Fitting a nanobody to the strands and loops of an SRPBCC family protein

An exposed β-strand poses a particular chemical problem. Its backbone offers hydrogen bonds that water already satisfies, so a binder must match their geometry while also fitting its side chains to the surrounding surface. On this target, an SRPBCC family protein from Nocardioides sp., that surface mixes acidic groups with hydrophobic ones. All structures and effects on binding described here are computed estimates, and none has been tested by experiment.

Target sequence: MPTVSRTFPVNPSPSAVIDYLKDFSHAEDWDPGTVSCTRQGQGPIVVGTKFHNVSKIAGVETELTYELTELTGSKLVFEGENESATSVDTITVVPHE

Starting nanobody: EVQLQASGGGFVQPGGSLRLSCAASGYTVSTNGVGWFRQAPGKEREFVSAIFSLPYEKTYYADSVKGRFTISRDNSKNTVYLQMNSLRAEDTATYYCAPVEYGPSSLSGSDYDYWGQGTQVTVSS

Predicted complex (target, then binder):
Amino acid sequence: MPTVSRTFPVNPSPSAVIDYLKDFSHAEDWDPGTVSCTRQGQGPIVVGTKFHNVSKIAGVETELTYELTELTGSKLVFEGENESATSVDTITVVPHE
Amino acid sequence: EVQLQASGGGFVQPGGSLRLSCAASGYTVSTNGVGWFRQAPGKEREFVSAIFSLPYEKTYYADSVKGRFTISRDNSKNTVYLQMNSLRAEDTATYYCAPVEYGPSSLSGSDYDYWGQGTQVTVSS
């Protein structure tokens, strides 16, 4: 098995990572399961901000409306729902190591 | 040779609780998705809950079980659990666990190849 060389990326602070990730529309760029994710409404991203999301789960495109329900300097929680299901996405940013 | 084996079923009164276990071999639950499904006699199999681990923890619940069931995992035992509380007669079914994929995949987890025999949950007085 070949050895893959790795370049260490710059490790941004947890708050900078949270600032990027709280705009869940960016999930199209970093989350391989997200087909599309569109912020609803305008203004600053705060708890209560909603996103229309299409994700591919078990081979099926699934539409959910996500709401940001928890936002701290190291943690985000998004809760998604549609007519038949709910989802909880918990993102925790751990500094160093 | 992926094997996901459900266990922990039994008889329980309405309002009671059970915890199901899904022990995995050949399949690492800390990095892969696991789903719970159930099938009552004469009915189609239905989704109950799923947990995915990457790139972050993601849990799903069917509306019929939201607030009553909690999915979790113990990576040291390579096992996924389904904690079932406030059980109702309509929760009576055979429960199965299976691999489920999140994101692009060559195959979905809709096939029964990974199901095992399931575990019976019966809720009655």

In the starting complex, the binder's CDR2 and adjoining framework pair with the backbone between target S84 and T90, while CDR3 bonds to the backbone of target K56 and A58. Residues belong to the binder unless marked as the target's. Each variant is made from the running best, initially the starting nanobody, and compared with it.

The first variant combines T59N in CDR2 with L107G in CDR3. T59 uses its backbone to bond to target S87 and V88, while L107 has no lasting contact. The predicted interaction gains greatly in strength, and both replacements enter the running best. N59 retains only the bond to target V88, and G107 grazes target G59. P104 and S106 gain hydrogen bonds to target K56 and G59, and Y56 reaches target F24, although the bonds from Y56 to target D31 and from K58 to target Y66 disappear. Glycine may let CDR3 settle closer, but neither replacement can be credited alone.

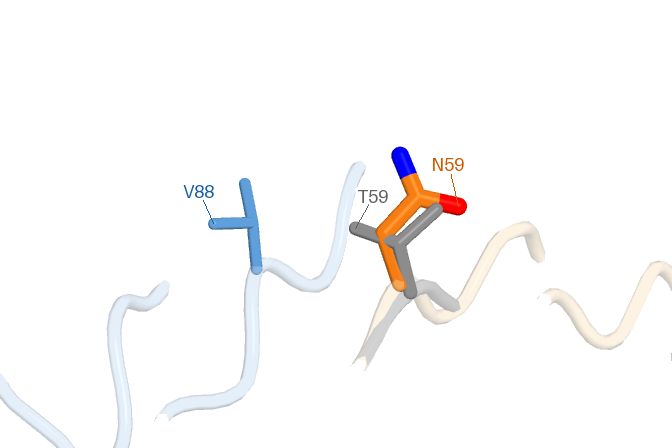
T59N beside target V88, with the old side chain gray, the new one orange and the target blue. These views use one predicted model apiece and draw its polar contacts as dashes; a bond that most other predictions lack is treated as absent in the text.

E57D shortens a CDR2 residue whose backbone pairs with target T90. Predicted affinity is severely compromised. The backbone bond survives, while P55 loses contact with target D31 and Y56 with target F24. Aspartate generally suits a strand less well than glutamate and may shift its neighbors, though the contacts do not fully explain so large a loss.

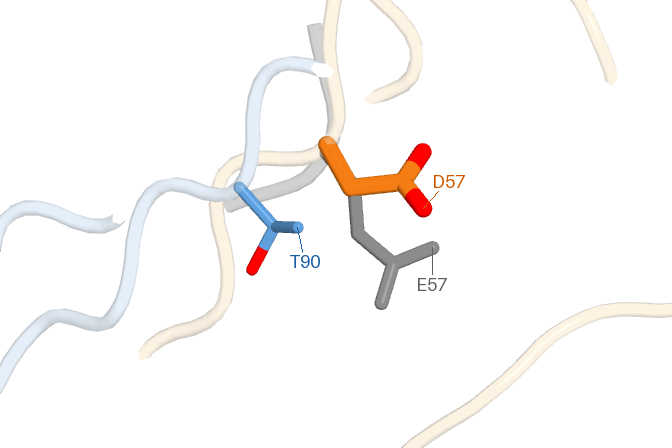
E57D beside target T90.

F52P and Y56T together replace two CDR2 aromatics. F52 rests on target I57, while Y56 lies against target F24, W30, D89 and I91 and hydrogen-bonds to that aspartate. The computed verdict is much worse binding, and no reliable complex emerges. Lost ring packing or the backbone constraint of proline could be responsible.

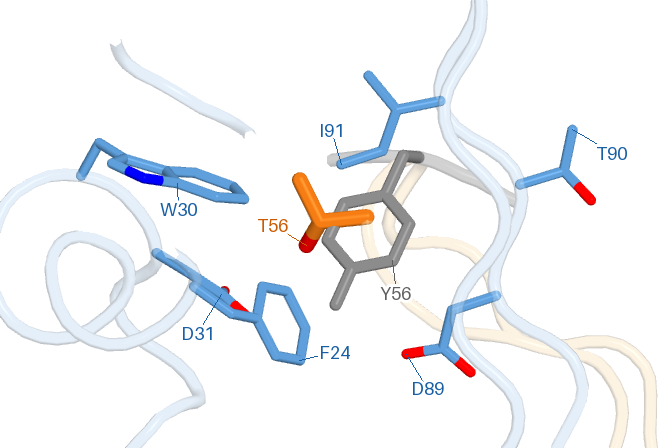
Y56T, superimposed on the earlier pose, with target F24, W30, D89 and I91.

Y56K with Y102D puts a charge in each binding loop. Y56 sits by target W30 and I91, while Y102 in CDR3 covers target D31, G33 and I57 and hydrogen-bonds to the aspartate. Our model suggests that the pair greatly hinders recognition, leaving the binder's placement uncertain. Both rings are gone, and D102 may also be repelled by target D31.

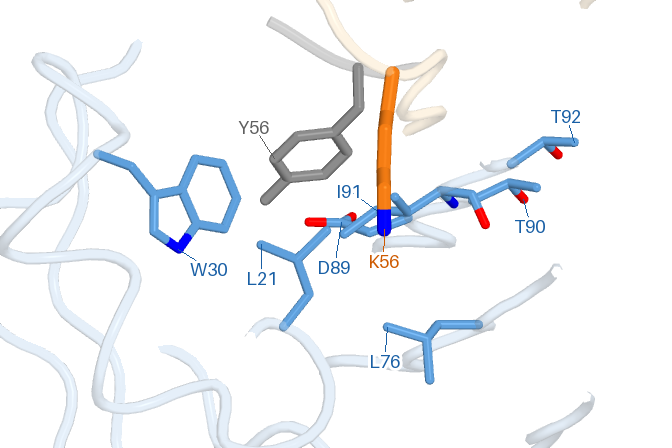
Y56K, superimposed on the earlier pose, with target W30, D89 and I91.

G103L adds a side chain where the CDR3 backbone pairs with target K56. The modeled interaction is far weaker than that of the running best and has no well-defined geometry. The close backbone approach probably depends on the small size or conformational freedom of glycine.

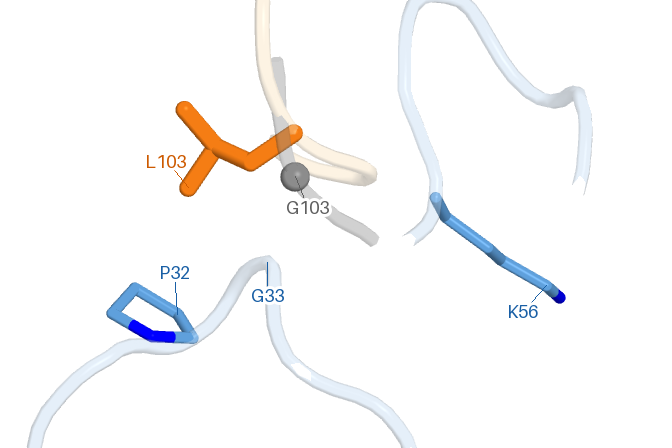
G103L with target P32, G33 and K56.

Y56L puts an aliphatic group in place of the ring that touches target F24, W30 and I91 and bonds to target D89. Expected affinity falls sharply, and the binder cannot be placed reliably. This single replacement suggests that hydrophobicity is insufficient here, since leucine offers neither a flat face nor a hydrogen-bonding side chain.

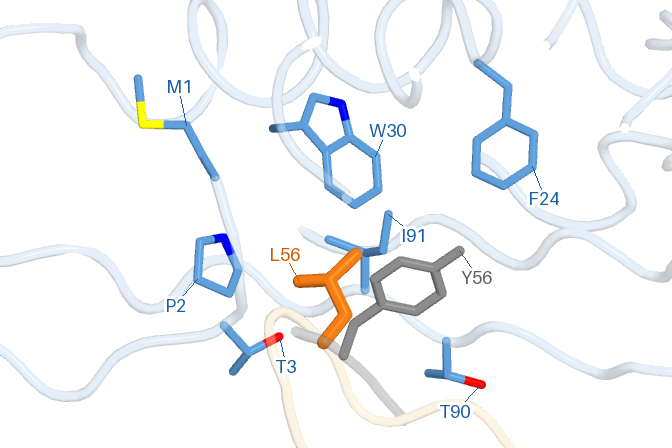
Y56L with target residues including F24, W30 and I91.

G107T enlarges the CDR3 residue that only brushes target G59. Predicted binding holds about steady, and the running best keeps glycine. T107 forms a backbone bond with target G59, and S108 forms another with target A58. These bonds may merely replace ones made to water, which would explain why added contacts bring no clear benefit.

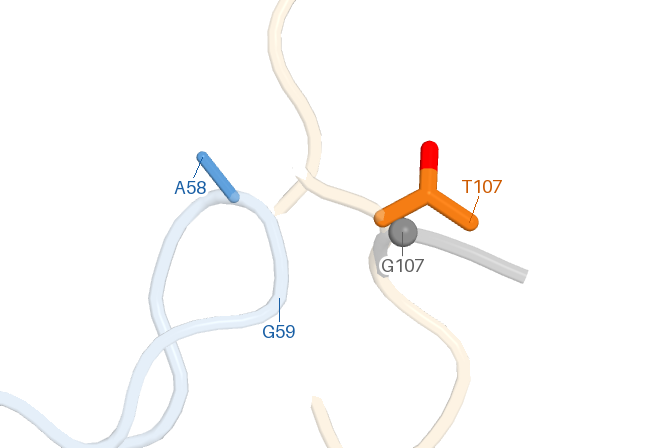
G107T beside target A58 and G59.

F52N and E101D alter the ring resting on target I57 and the CDR3 residue paired with the backbone of target A58. The model suggests that recognition is badly hindered, and it finds no convincing arrangement of the two proteins. Asparagine is probably a poor cover for isoleucine, but the shorter acid could also contribute.

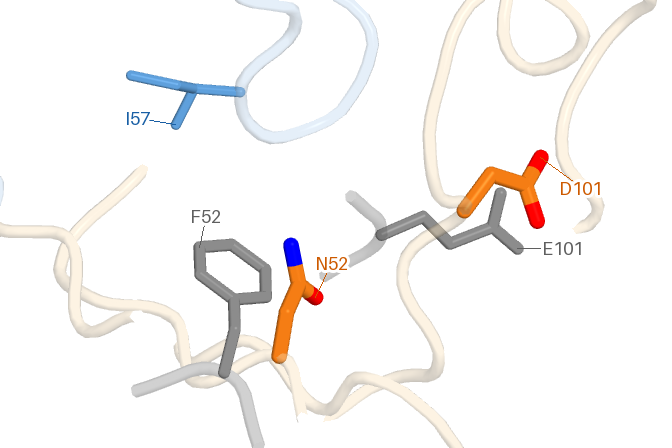
E101D and F52N around target I57.

K58Y replaces the CDR2 lysine that lies against target D89 and forms a salt bridge with it. The predicted interaction loses much of its strength against the running best, and its contacts cannot be assigned with confidence. Loss of the charge pair is a plausible cause, as is the bulk of a rigid ring.

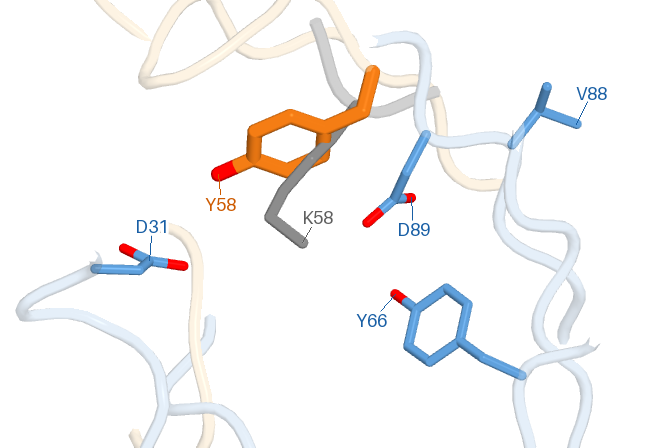
K58Y, superimposed on the earlier pose, with target D31, Y66, V88 and D89.

P55S accompanies G103K in the next variant. P55 in CDR2 touches target D31, and G103 pairs with the backbone of target K56. Computed affinity is heavily compromised, with no dependable bound structure. The result agrees with G103L in suggesting that position 103 lacks room, although the loss of proline's rigidity may also matter.

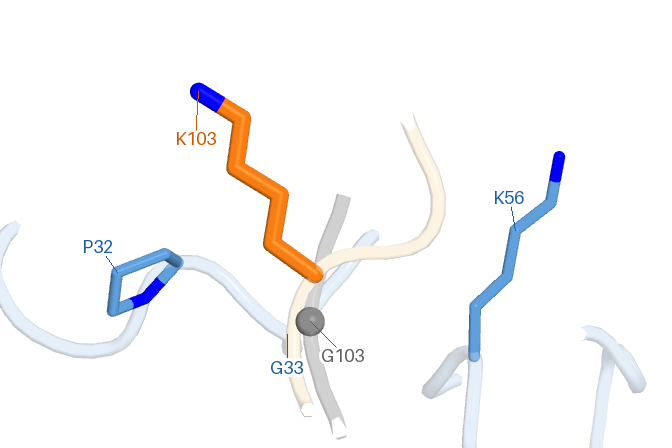
G103K with target P32, G33 and K56.

Y102K places a positive charge where tyrosine bonds to target D31 and covers target G33 and I57. The modeled verdict is much worse binding. K102 does form a salt bridge with target D31 and still touches the other two residues, and K58 regains its bond to target Y66, but P104 leaves target P32. A flexible charged chain, costly to strip of water, apparently cannot substitute for the broad ring.

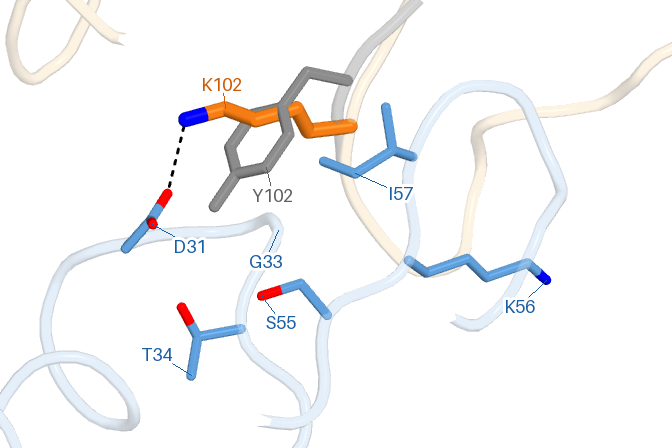
Y102K with target D31, G33 and I57.

K58R and N59T change the salt-bridge partner of target D89 and restore the original residue opposite the backbone of target V88. Our model suggests that this greatly hinders recognition, and it yields no trustworthy complex. Keeping the positive charge is not enough in this pair, where either arginine's shape or the return of threonine could be at fault.

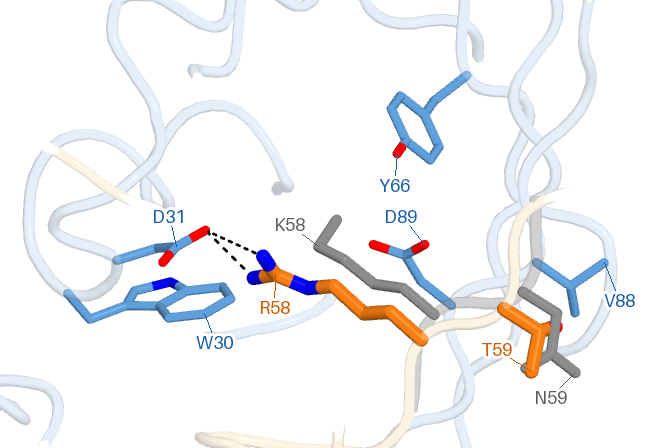
K58R and N59T with target Y66, V88 and D89.

Y56H changes the ring that contacts target F24, W30 and I91 and bonds to target D89. The predicted interaction gains greatly in strength, and this variant becomes the running best. H56 gives up target F24 but keeps the other contacts, including the hydrogen bond. K58 again bonds to target Y66, and framework Y60 now also lies against target A85 and T86. The contrast with leucine suggests a need for a flat, hydrogen-bonding side chain, with the smaller ring perhaps letting the adjoining strand seat more closely.

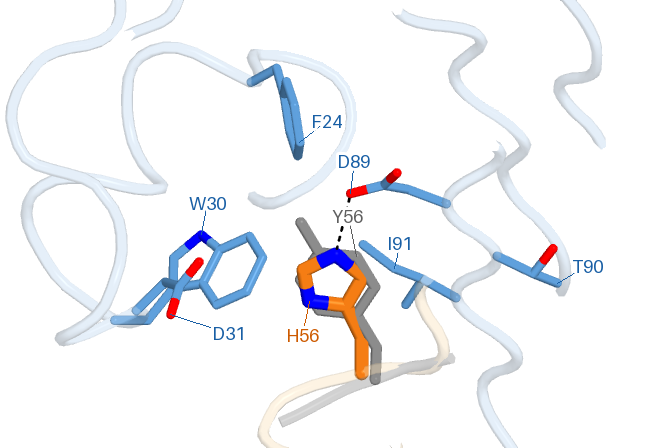
Y56H with target F24, W30, D89 and I91.

N59I is combined with Y102Q. N59 pairs with target V88, while Y102 now spans target D31, G33, K56 and I57. Predicted affinity drops steeply. I59 keeps the backbone bond, but Q102 touches only target G33. K58 switches its salt bridge from target D89 to target D31 and loses target Y66, while P55 shifts to target P32 and H56 adds target T90. The lost ring may drive this rearrangement, though isoleucine's share is unknown.

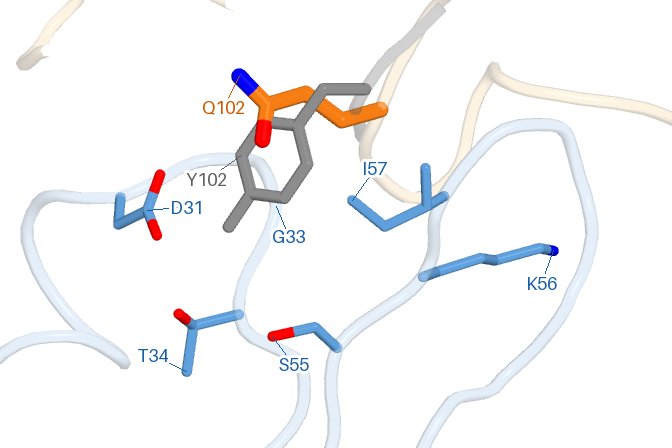
Y102Q with target D31, G33, K56 and I57.

S53V and N59L make two CDR2 positions hydrophobic. S53 has no persistent target contact, and N59 meets target V88 through its backbone. The computed verdict is improved binding, and both replacements join the running best. Their own contacts are unchanged, but framework D63 now rests on target A85 and bonds to its backbone. The benefit may come indirectly from a better-shaped CDR2 strand, and it cannot be assigned to either replacement.

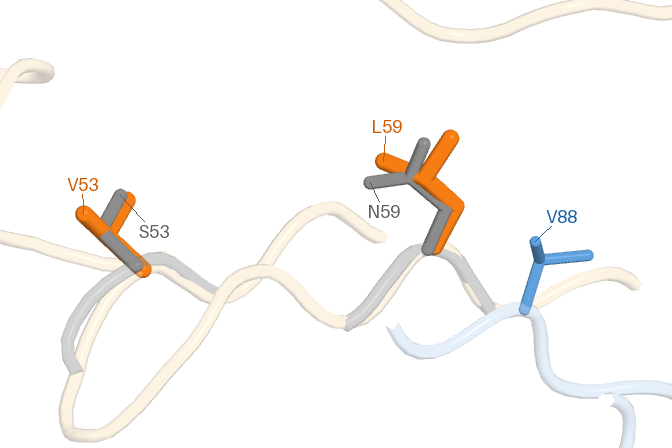
N59L and S53V, shown with target V88.

L59T with P104S alters both loops. L59 pairs with target V88, while P104 rests on target P32 and bonds through its backbone to target K56. The model suggests far poorer recognition and gives no secure placement. Serine may loosen a turn that proline holds in shape, although threonine at 59 is again a possible cause.

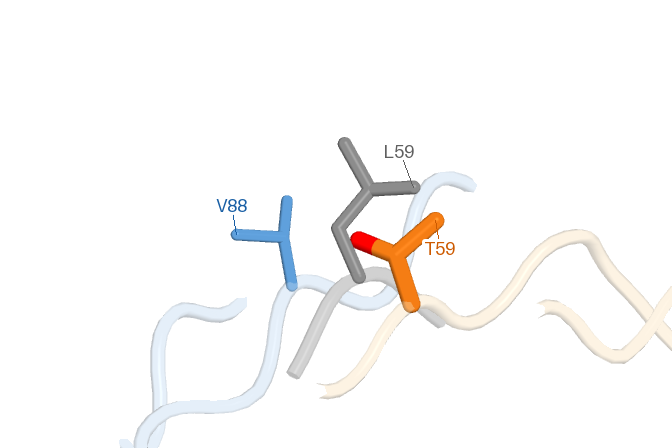
L59T beside target V88.

P55V and K58N replace the proline now touching target W30 and D31 and the lysine linking target Y66 and D89. Expected affinity is severely compromised, and the bound arrangement is unresolved. Asparagine lacks lysine's reach and charge, a likely cost, while valine may separately disturb the CDR2 turn.

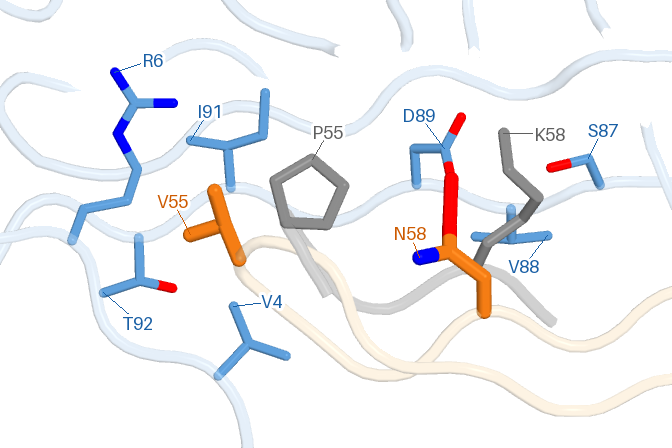
K58N and P55V with target residues including S87, V88, D89 and I91.

Y102N shrinks the residue that bonds to target D31 and now also covers target G33, S55, K56 and I57. Predicted binding is worsened. N102 keeps the hydrogen bond but none of the packing. P104 loses its bond to target K56, and S106 releases target A58 and G59, while P55 and V100 pick up target P32 and A58, respectively. As with lysine, engaging the aspartate seems insufficient without the ring.

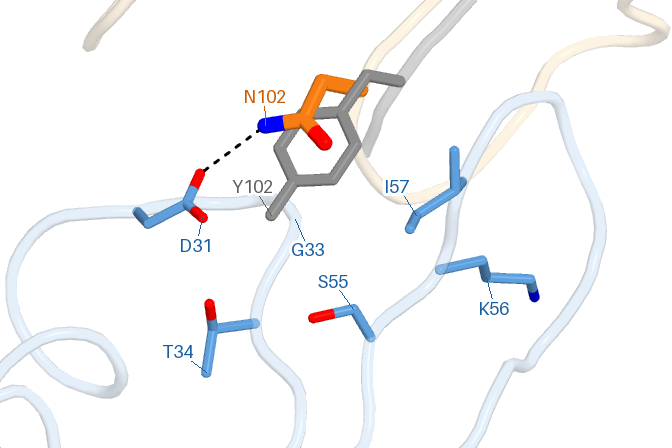
Y102N with target D31, G33, S55, K56 and I57.

L59R and E101Q make the binder more positive at residues that pair with the backbone of target V88 and A58. Our model suggests that the pair strongly hinders recognition. Both backbone bonds persist and P55 gains target P32, but Y60 loses target T86 and D63 loses target A85. The framework appears to sit less snugly, though which replacement causes this is unclear.

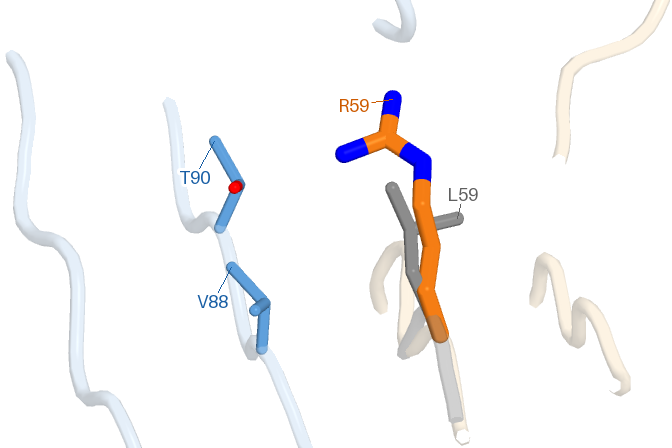
L59R with target V88 and T90.

The best design overall carries S53V, Y56H, T59L and L107G. Its complex is modeled with confidence, and it is predicted to bind far better than the starting nanobody.

Final sequence: EVQLQASGGGFVQPGGSLRLSCAASGYTVSTNGVGWFRQAPGKEREFVSAIFVLPHEKLYYADSVKGRFTISRDNSKNTVYLQMNSLRAEDTATYYCAPVEYGPSSGSGSDYDYWGQGTQVTVSS

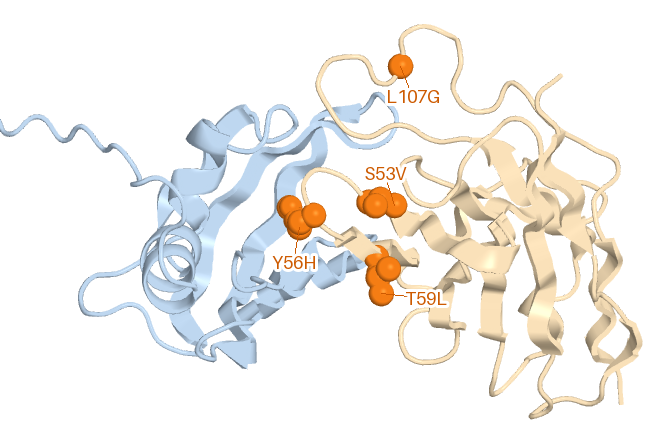
The final complex, with the target pale blue, the binder pale orange and the side chains that differ from the start as orange spheres.

The predictions favor a binder that pairs backbone to backbone along two stretches of the target. E57, L59, Y61 and D63 meet target T90, V88, T86 and S84, while E101 and G103 meet target A58 and K56. Side chains matter even at these positions: glutamate is preferred to aspartate at 57, and glycine to the larger residues tried at 103. Leucine at 59 is favored together with valine at 53, although neither is tested alone. Position 107 accepts either glycine or threonine.

Between these stretches, the favored design has a compact, hydrogen-bonding ring, histidine, at 56 against target W30, D89 and I91. It has lysine at 58 to reach target D89 and Y66, and tyrosine at 102 both to bond to target D31 and to cover the surface out to target I57. F52, P55 and P104 supply further packing and appear worth keeping, though that evidence comes only from paired replacements. The predictions argue against leucine at 56, tyrosine at 58, bulk at 103, and trading the ring at 102 for a charged or amide side chain, even one that still engages the target's aspartate.